Nanobody changes against a DUF433 domain-containing protein

The binder covers a mostly helical surface of a DUF433 domain-containing protein from a Chloroflexota bacterium, where leucines and alanines lie among charged side chains. Nothing here is measured: every structure and outcome is a computed prediction.

Target sequence: MATSKTKLHDERLIAEHVEPKDFRAGGRADARTSGGVPIWALIGHLRVVEGGVDEVASAYDLPREEVEAALAYYRRNKAYIDARLLLNSD

Starting nanobody: QVQLVESGGGLVQAGGSLRLSCAASGSTAGIFLTGWYRQAPGKQRELVAVINDEDITYYADSVEGRSTISSDNAKNTVYLQLSSLKPEDTAVYYCNALQVGSEPPRRIYKYWGQGTQVTVSS

Predicted structure:
Amino acid sequence: MATSKTKLHDERLIAEHVEPKDFRAGGRADARTSGGVPIWALIGHLRVVEGGVDEVASAYDLPREEVEAALAYYRRNKAYIDARLLLNSD
Amino acid sequence: QVQLVESGGGLVQAGGSLRLSCAASGSTAGIFLTGWYRQAPGKQRELVAVINDEDITYYADSVEGRSTISSDNAKNTVYLQLSSLKPEDTAVYYCNALQVGSEPPRRIYKYWGQGTQVTVSS
């Protein structure tokens, strides 16, 4: 449930922090932040921490905005990221 | 602790259909992803389909259009309906699930069933 301002913020975060900027079908599961961390890994970690974005950012030594961008990307790509999270959870 | 039990496998003619079931028992709260994998002899295990706790689904290209994953929360069961079956669908089918534990420190736990054999004859 995002406002217009929130949707614009999400678009800016993704544009600034998620790589690559243009994916062919099937490549969305492999997206990572500009710091090199896969989105699926950040999403998995976010499920287990009580301190939310700040705790995950600290654990991965990333700017807070990169973790926020991972959440923004996930909201648009849940199926792809969930499938990758399941595949890589060993 | 969660136990997963697959059922519904068997021998079926090409072009036929099967519905596989993955029944979860035990402390099932916190399960947020359930998936189906398959493994043919001599091959790597491959992902078939995934469903999350919002019923958002993903399908591998090899089965898209021929499979449907769904959940029945009242029965703690996830189903995989396979149709238009081909000999190359012959494999052991495994379900798995991810759960977030409720007790700190929280962790993601992964569970696997023992598998159910699907054999598609030509």

Residues are numbered sequentially along each chain, not by an antibody scheme. Each candidate makes one or more changes to the parent, the best design up to that point.

The first candidate changes Tyr58 to Arg in CDR2, where the tyrosine lies against the target's Ala79, Tyr80 and Ala83. In a phrase, the predicted binding is much worse. No reliable complex emerges, probably because a flexible, charged chain replaces a ring poorly on this nonpolar patch.

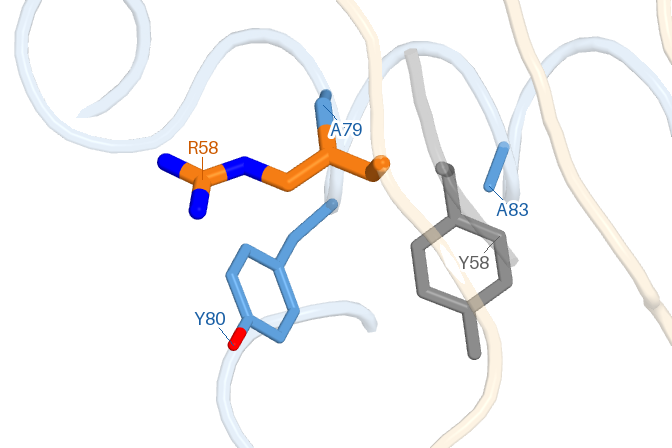
Tyr58 to Arg beside the target's Ala79, Tyr80 and Ala83, with the old side chain gray, the new one orange and target residues blue. In every panel, a dashed line is a polar contact in that particular model; the text counts only contacts that most of the models share.

Next come Leu33 to Glu and Gly35 to Tyr in CDR1, with Asp53 to Gly and Ile56 to Pro in CDR2. Leu33 contacts the target's Asp82, Leu85 and Leu86, and Ile56 its Lys78 and Ala79; Gly35 and Asp53 only graze its Leu86 and Arg47, respectively. Predicted binding is far weaker than the parent's. The placement is uncertain, and a glutamate near the target's Asp82 is just one possible cause.

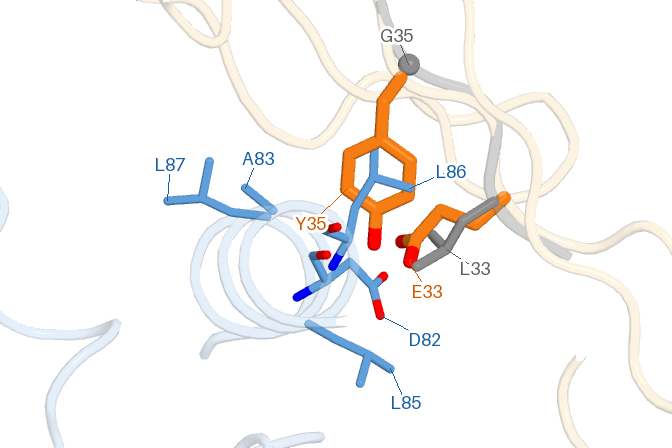
Leu33 to Glu and Gly35 to Tyr, overlaid on the parent's pose, with target residues Asp82, Leu85 and Leu86.

Another candidate changes Tyr58 to Glu, again replacing the ring on the target's Ala79, Tyr80 and Ala83. Swap it in and the nanobody ends up a much weaker predicted binder, with no dependable pose. Since both charges fare badly, losing the ring's packing is the likely problem.

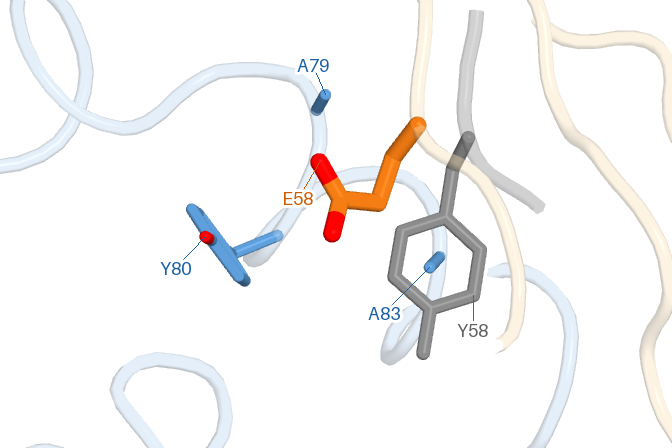
Tyr58 to Glu beside the target's Ala79, Tyr80 and Ala83.

Leu33 to Ile alters the side chain resting on the target's Asp82, Leu85 and Leu86. This binder is predicted to stick better than the parent, and it becomes the new parent. Isoleucine keeps the contacts with Asp82 and Leu86 but gives up Leu85. Its branched shape may fit more comfortably, though the contacts alone do not explain the gain.

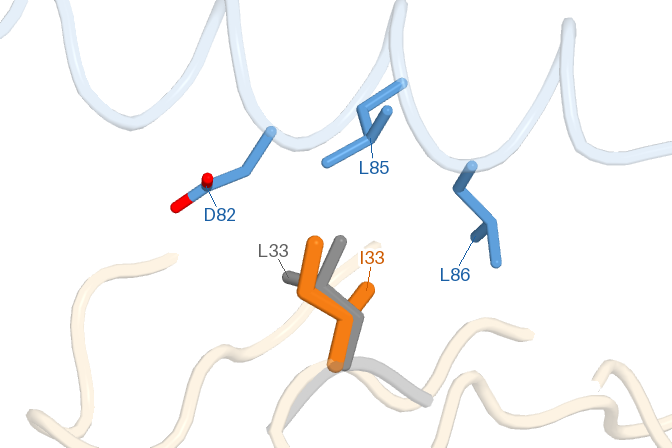
Leu33 to Ile among the target's Asp82, Leu85 and Leu86.

The next candidate combines Gly35 to Trp, Thr57 to Ile, Tyr58 to Trp and Lys110 to His. Gly35 and Thr57 brush the target's Leu86 and Ala79, respectively, and Tyr58 covers the alanine patch. Lys110, in CDR3, hydrogen-bonds to the backbone of the target's Leu86, touches Ser89 and forms a salt bridge with Asp90. Judged against the parent, the set sharply diminishes predicted binding. No convincing pose remains, and added bulk or the loss of lysine's charge could be responsible.

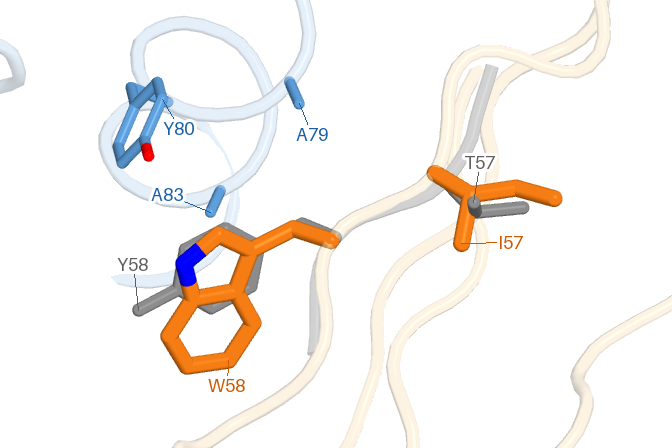
Tyr58 to Trp and Thr57 to Ile, overlaid on the parent's pose, with target residues Ala79, Tyr80 and Ala83.

Ile33 to His, Asp53 to Gln, Val100 to Asp and Arg107 to Phe come together. Ile33 sits on the target's Asp82 and Leu86, and in this parent Asp53 forms a salt bridge with its Arg47. Val100 skims the target's Arg47 and Val48, and Arg107 its Val48. The prediction, summed up, is far worse. The binder shifts to a different pose: His33 meets the target's Glu11 and Arg12, Asp100 pairs with its Arg28 and Arg76, Phe107 rests on its Gly27, and Gln53 has no steady partner. These contacts apparently cannot replace the original interface.

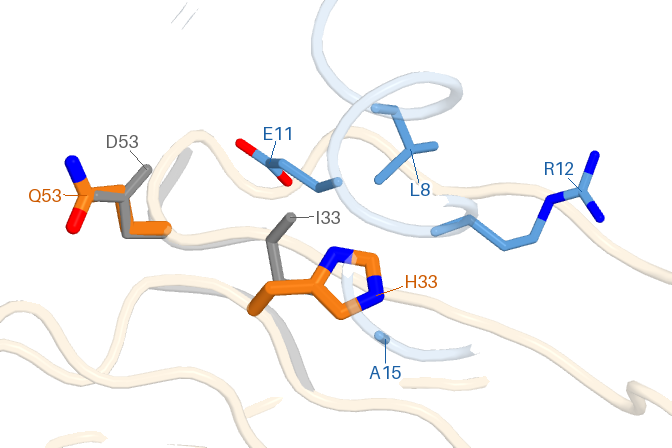
Ile33 to His and Asp53 to Gln, with the parent overlaid on the candidate's pose, near target residues Glu11 and Arg12.

Another set is Phe32 to Trp, Val50 to Ser, Glu54 to Asp and Arg107 to Lys. Phe32 lies on the target's Arg47 and Leu85, Val50 on its Ala83 and Leu86, and Glu54 pairs with its Lys78, while Arg107 grazes its Val48. Computed binding falls far below the parent's, without a credible pose. Serine removes nonpolar surface and aspartate shortens a salt-bridging arm, but neither effect is isolated.

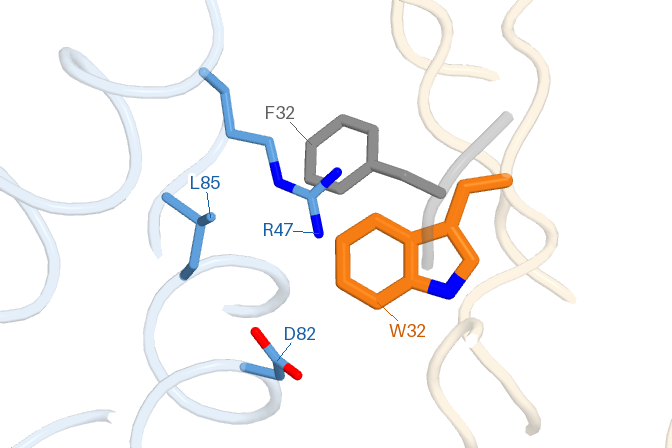
Phe32 to Trp, overlaid on the parent's pose, with target residues Arg47, Asp82 and Leu85.

Asp53 to Asn neutralizes the partner of the target's Arg47. With this swap the nanobody becomes a far weaker binder in the prediction. Asn53 holds no steady contact, and the binder's framework Leu47 loses its packing on the target's Leu87. The salt bridge may help seat this particular parent.

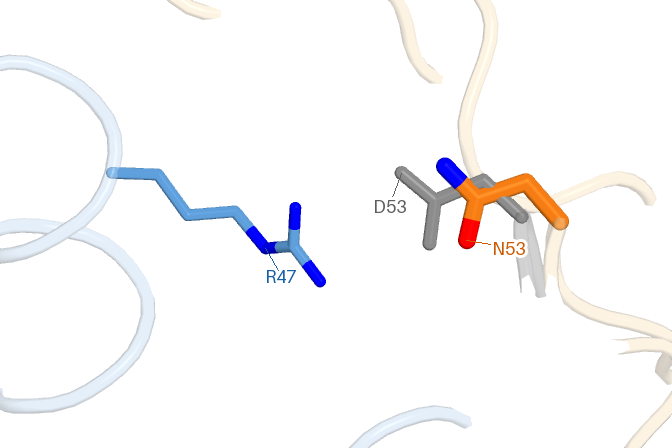
Asp53 to Asn beside the target's Arg47.

Asn52 to Lys replaces a CDR2 residue that hydrogen-bonds to the target's Asp82. The binder bearing it is expected to stick much less well than the parent. No reliable pose is found despite the complementary charge, so lysine may simply be too long.

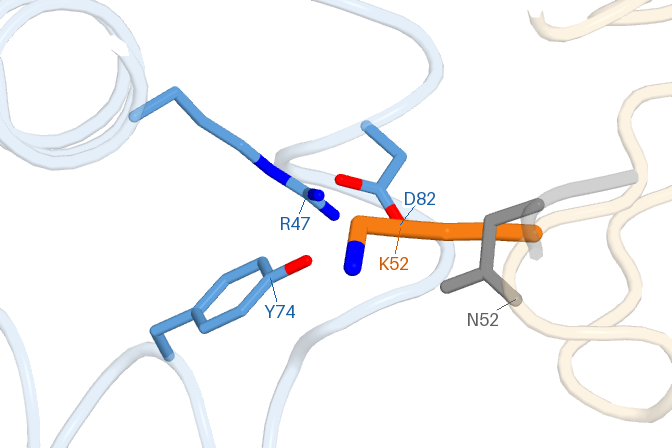
Asn52 to Lys, overlaid on the parent's pose, with target residues Arg47, Tyr74 and Asp82.

Tyr58 to Arg returns, now in the Ile33 parent, whose tyrosine still covers the target's Ala79, Tyr80 and Ala83. Against that parent it greatly reduces predicted binding. The pose is again uncertain, suggesting that Ile33 cannot compensate for the missing ring.

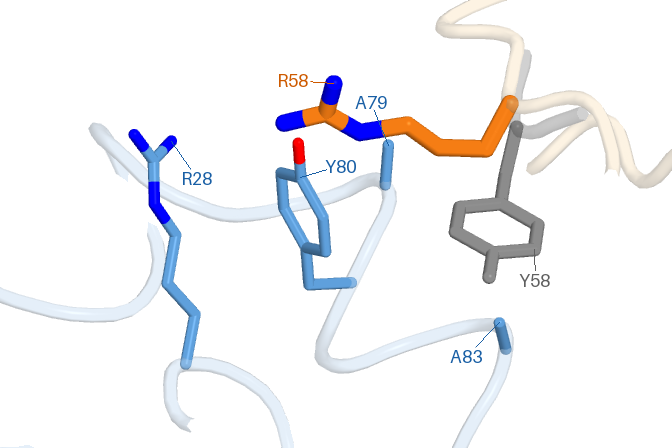
Tyr58 to Arg, overlaid on the parent's pose, with target residues Arg28, Ala79, Tyr80 and Ala83.

Tyr58 to Thr is then joined by Arg106 to Leu, Arg107 to Tyr and Ile108 to Arg in CDR3. Tyr58 occupies its usual patch. All three CDR3 residues touch the target's Val48, Arg107 only lightly; Arg106 also pairs with the target's Glu50, and Ile108 lies on its Gly44. The short verdict on predicted binding is much worse. No dependable complex forms, and with two contact regions disturbed, the cause cannot be assigned.

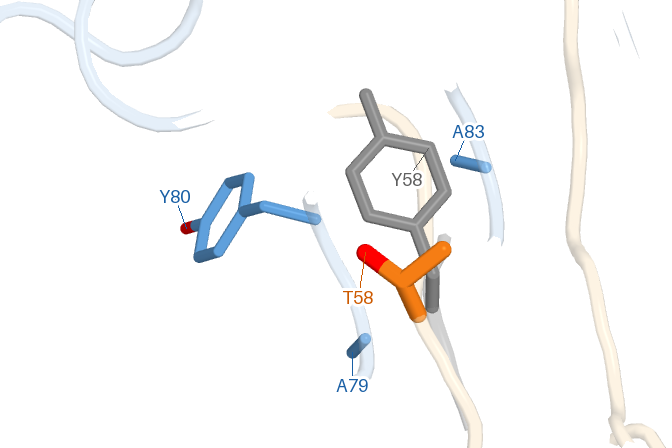
Tyr58 to Thr beside the target's Ala79, Tyr80 and Ala83.

Phe32 to Ile changes the CDR1 ring that rests on the target's Arg47 and Leu85. This candidate's modelled binding is much weaker than the parent's, and its placement is unresolved. A flat aromatic face probably covers arginine and leucine in a way that a smaller, branched chain cannot.

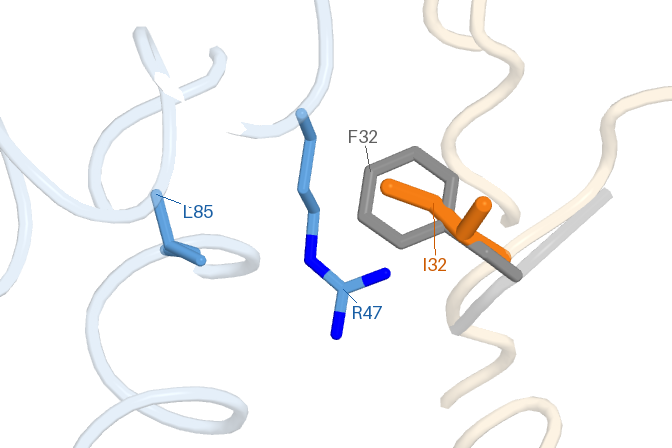
Phe32 to Ile beside the target's Arg47 and Leu85.

Asn96 to Ser shortens a CDR3 residue pressed against the target's Leu86. Make this swap and the nanobody ends up a stronger predicted binder, so it is carried forward as the parent. Serine makes only glancing contact with Leu86. Removing a polar amide from beside the leucine may relieve crowding or the cost of burying it.

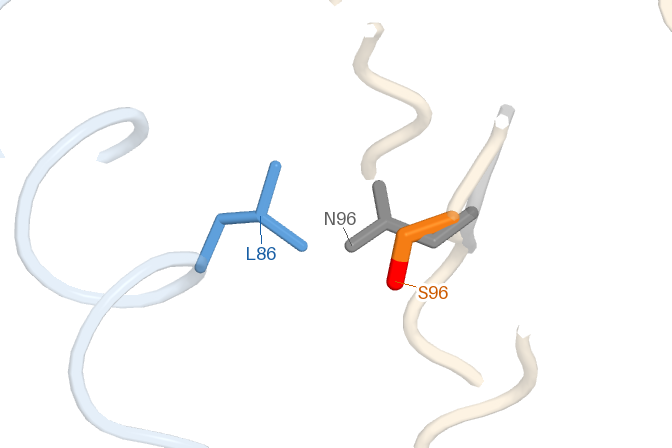
Asn96 to Ser beside the target's Leu86.

Asn52 to Gln lengthens the side chain that hydrogen-bonds to the target's Asp82. This binder is predicted to hold on far less well than the parent, and it has no trustworthy pose. Together with the lysine result, this suggests that length matters even when the amide is kept.

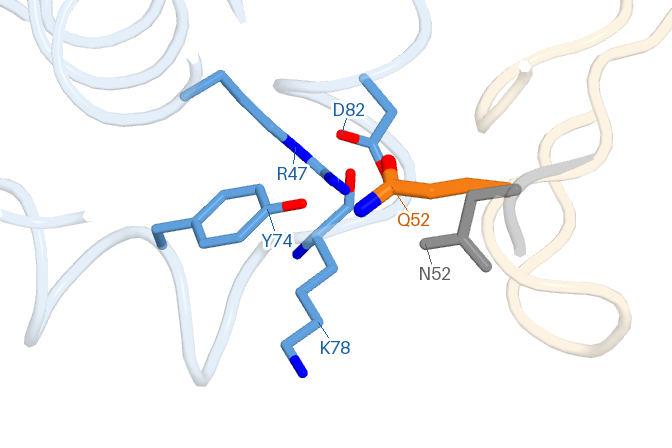
Asn52 to Gln, overlaid on the parent's pose, with target residues Arg47, Lys78 and Asp82.

Val100 to Tyr enlarges a CDR3 residue that leans on the target's Arg47 in this parent. Compared with the parent, it diminishes predicted binding. Tyrosine only brushes the target's Arg47 and Val48, although the binder's Asn52 gains packing on the target's Asp82. The larger ring seems unable to settle where valine does.

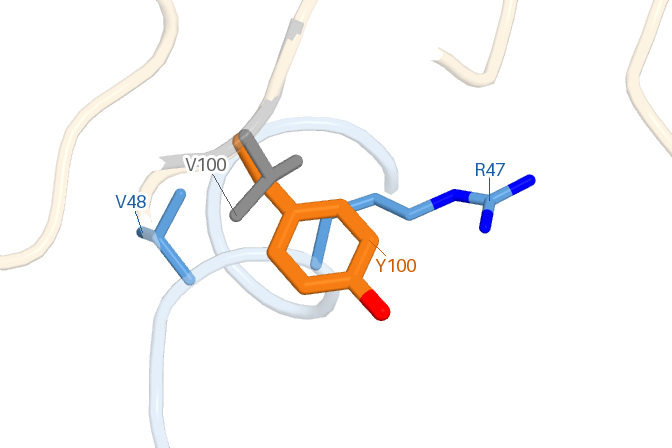
Val100 to Tyr beside the target's Arg47 and Val48.

The next candidate carries Phe32 to Thr, Val50 to Ile, Asp53 to Gln and Ser96 to Tyr. Phe32 and Asp53 both engage the target's Arg47, with Phe32 also on its Leu85. Val50 covers the target's Ala83 and Leu86, and Ser96 grazes that leucine. In brief, the prediction is far worse, with no reliable pose. Losing the ring and crowding the target's Leu86 would both fit earlier results, but they are not separated here.

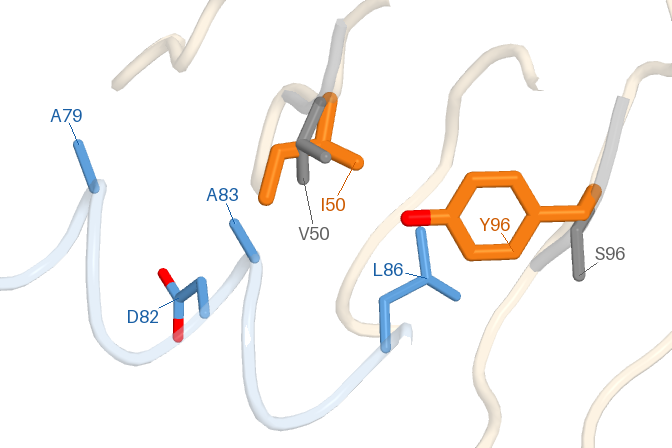
Val50 to Ile and Ser96 to Tyr, overlaid on the parent's pose, with target residues Asp82, Ala83 and Leu86.

Another candidate combines Thr34 to Val, Asp53 to Asn, Ile56 to Val and Ser102 to Pro. Thr34 and Ser102 have no steady target contact, Asp53 pairs with the target's Arg47, and Ile56 lies on its Lys78 and Ala79. Predicted binding is stronger than the parent's, and all four changes are kept. Val56 preserves both contacts, Asn53 just grazes the target's Arg47, and Val34 and Pro102 still have no steady partner. The contacts do not explain the gain, and no single change can take the credit. Asp53 to Asn fares badly alone in an earlier parent, so its effect appears to depend on the surrounding sequence.

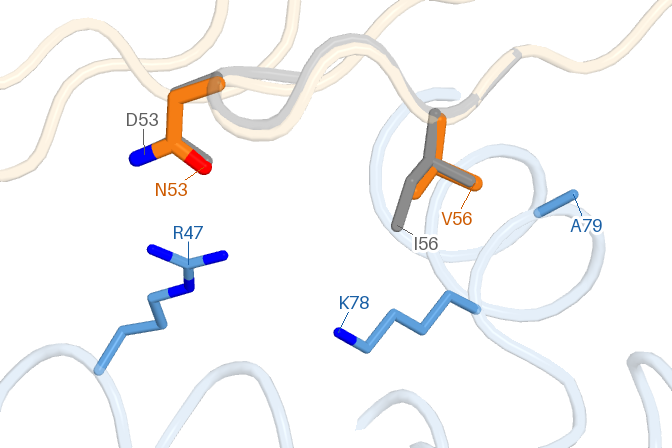
Ile56 to Val and Asp53 to Asn with the target's Arg47, Lys78 and Ala79.

That candidate is the best overall, with a confidently modelled interface and far better predicted binding than the start. It carries Ile33, Val34, Asn53, Val56, Ser96 and Pro102.

Final nanobody: QVQLVESGGGLVQAGGSLRLSCAASGSTAGIFIVGWYRQAPGKQRELVAVINNEDVTYYADSVEGRSTISSDNAKNTVYLQLSSLKPEDTAVYYCSALQVGPEPPRRIYKYWGQGTQVTVSS

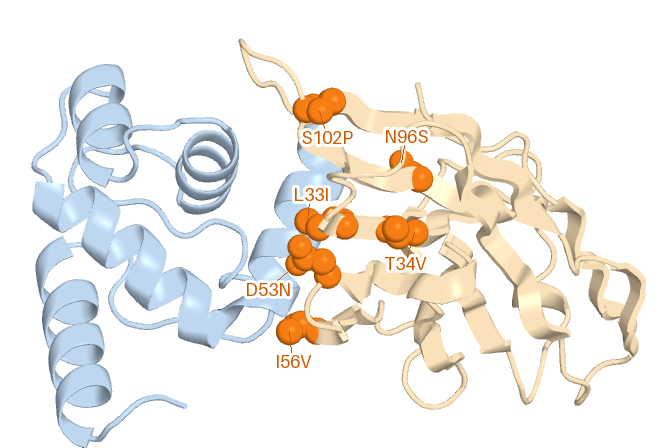
The final complex, with the target pale blue, the binder pale orange and side chains that differ from the start as orange spheres.

The predictions favor close nonpolar packing along the target helix from Ala79 to Leu87. The binder's Ile33, Tyr37, Val50 and Leu98 surround the target's Leu86, with a small serine preferred to asparagine at binder position 96. Aromatic rings suit two binder positions: Tyr58 over the target's Ala79, Tyr80 and Ala83, and Phe32 against its Arg47 and Leu85. The binder's Val100 and Ile108 extend the packing to the target's Arg47 and Val48.

Among polar contacts, the predictions favor a short Asn52 facing the target's Asp82. The binder's Glu54 and Lys110 keep their salt bridges to the target's Lys78 and Asp90, though neither is tested alone, while the bridge from position 53 is dispensable in the final sequence. The changes to avoid in the binder are a charge at 58, a longer chain at 52, loss of the ring at 32 and a bulky ring at 100.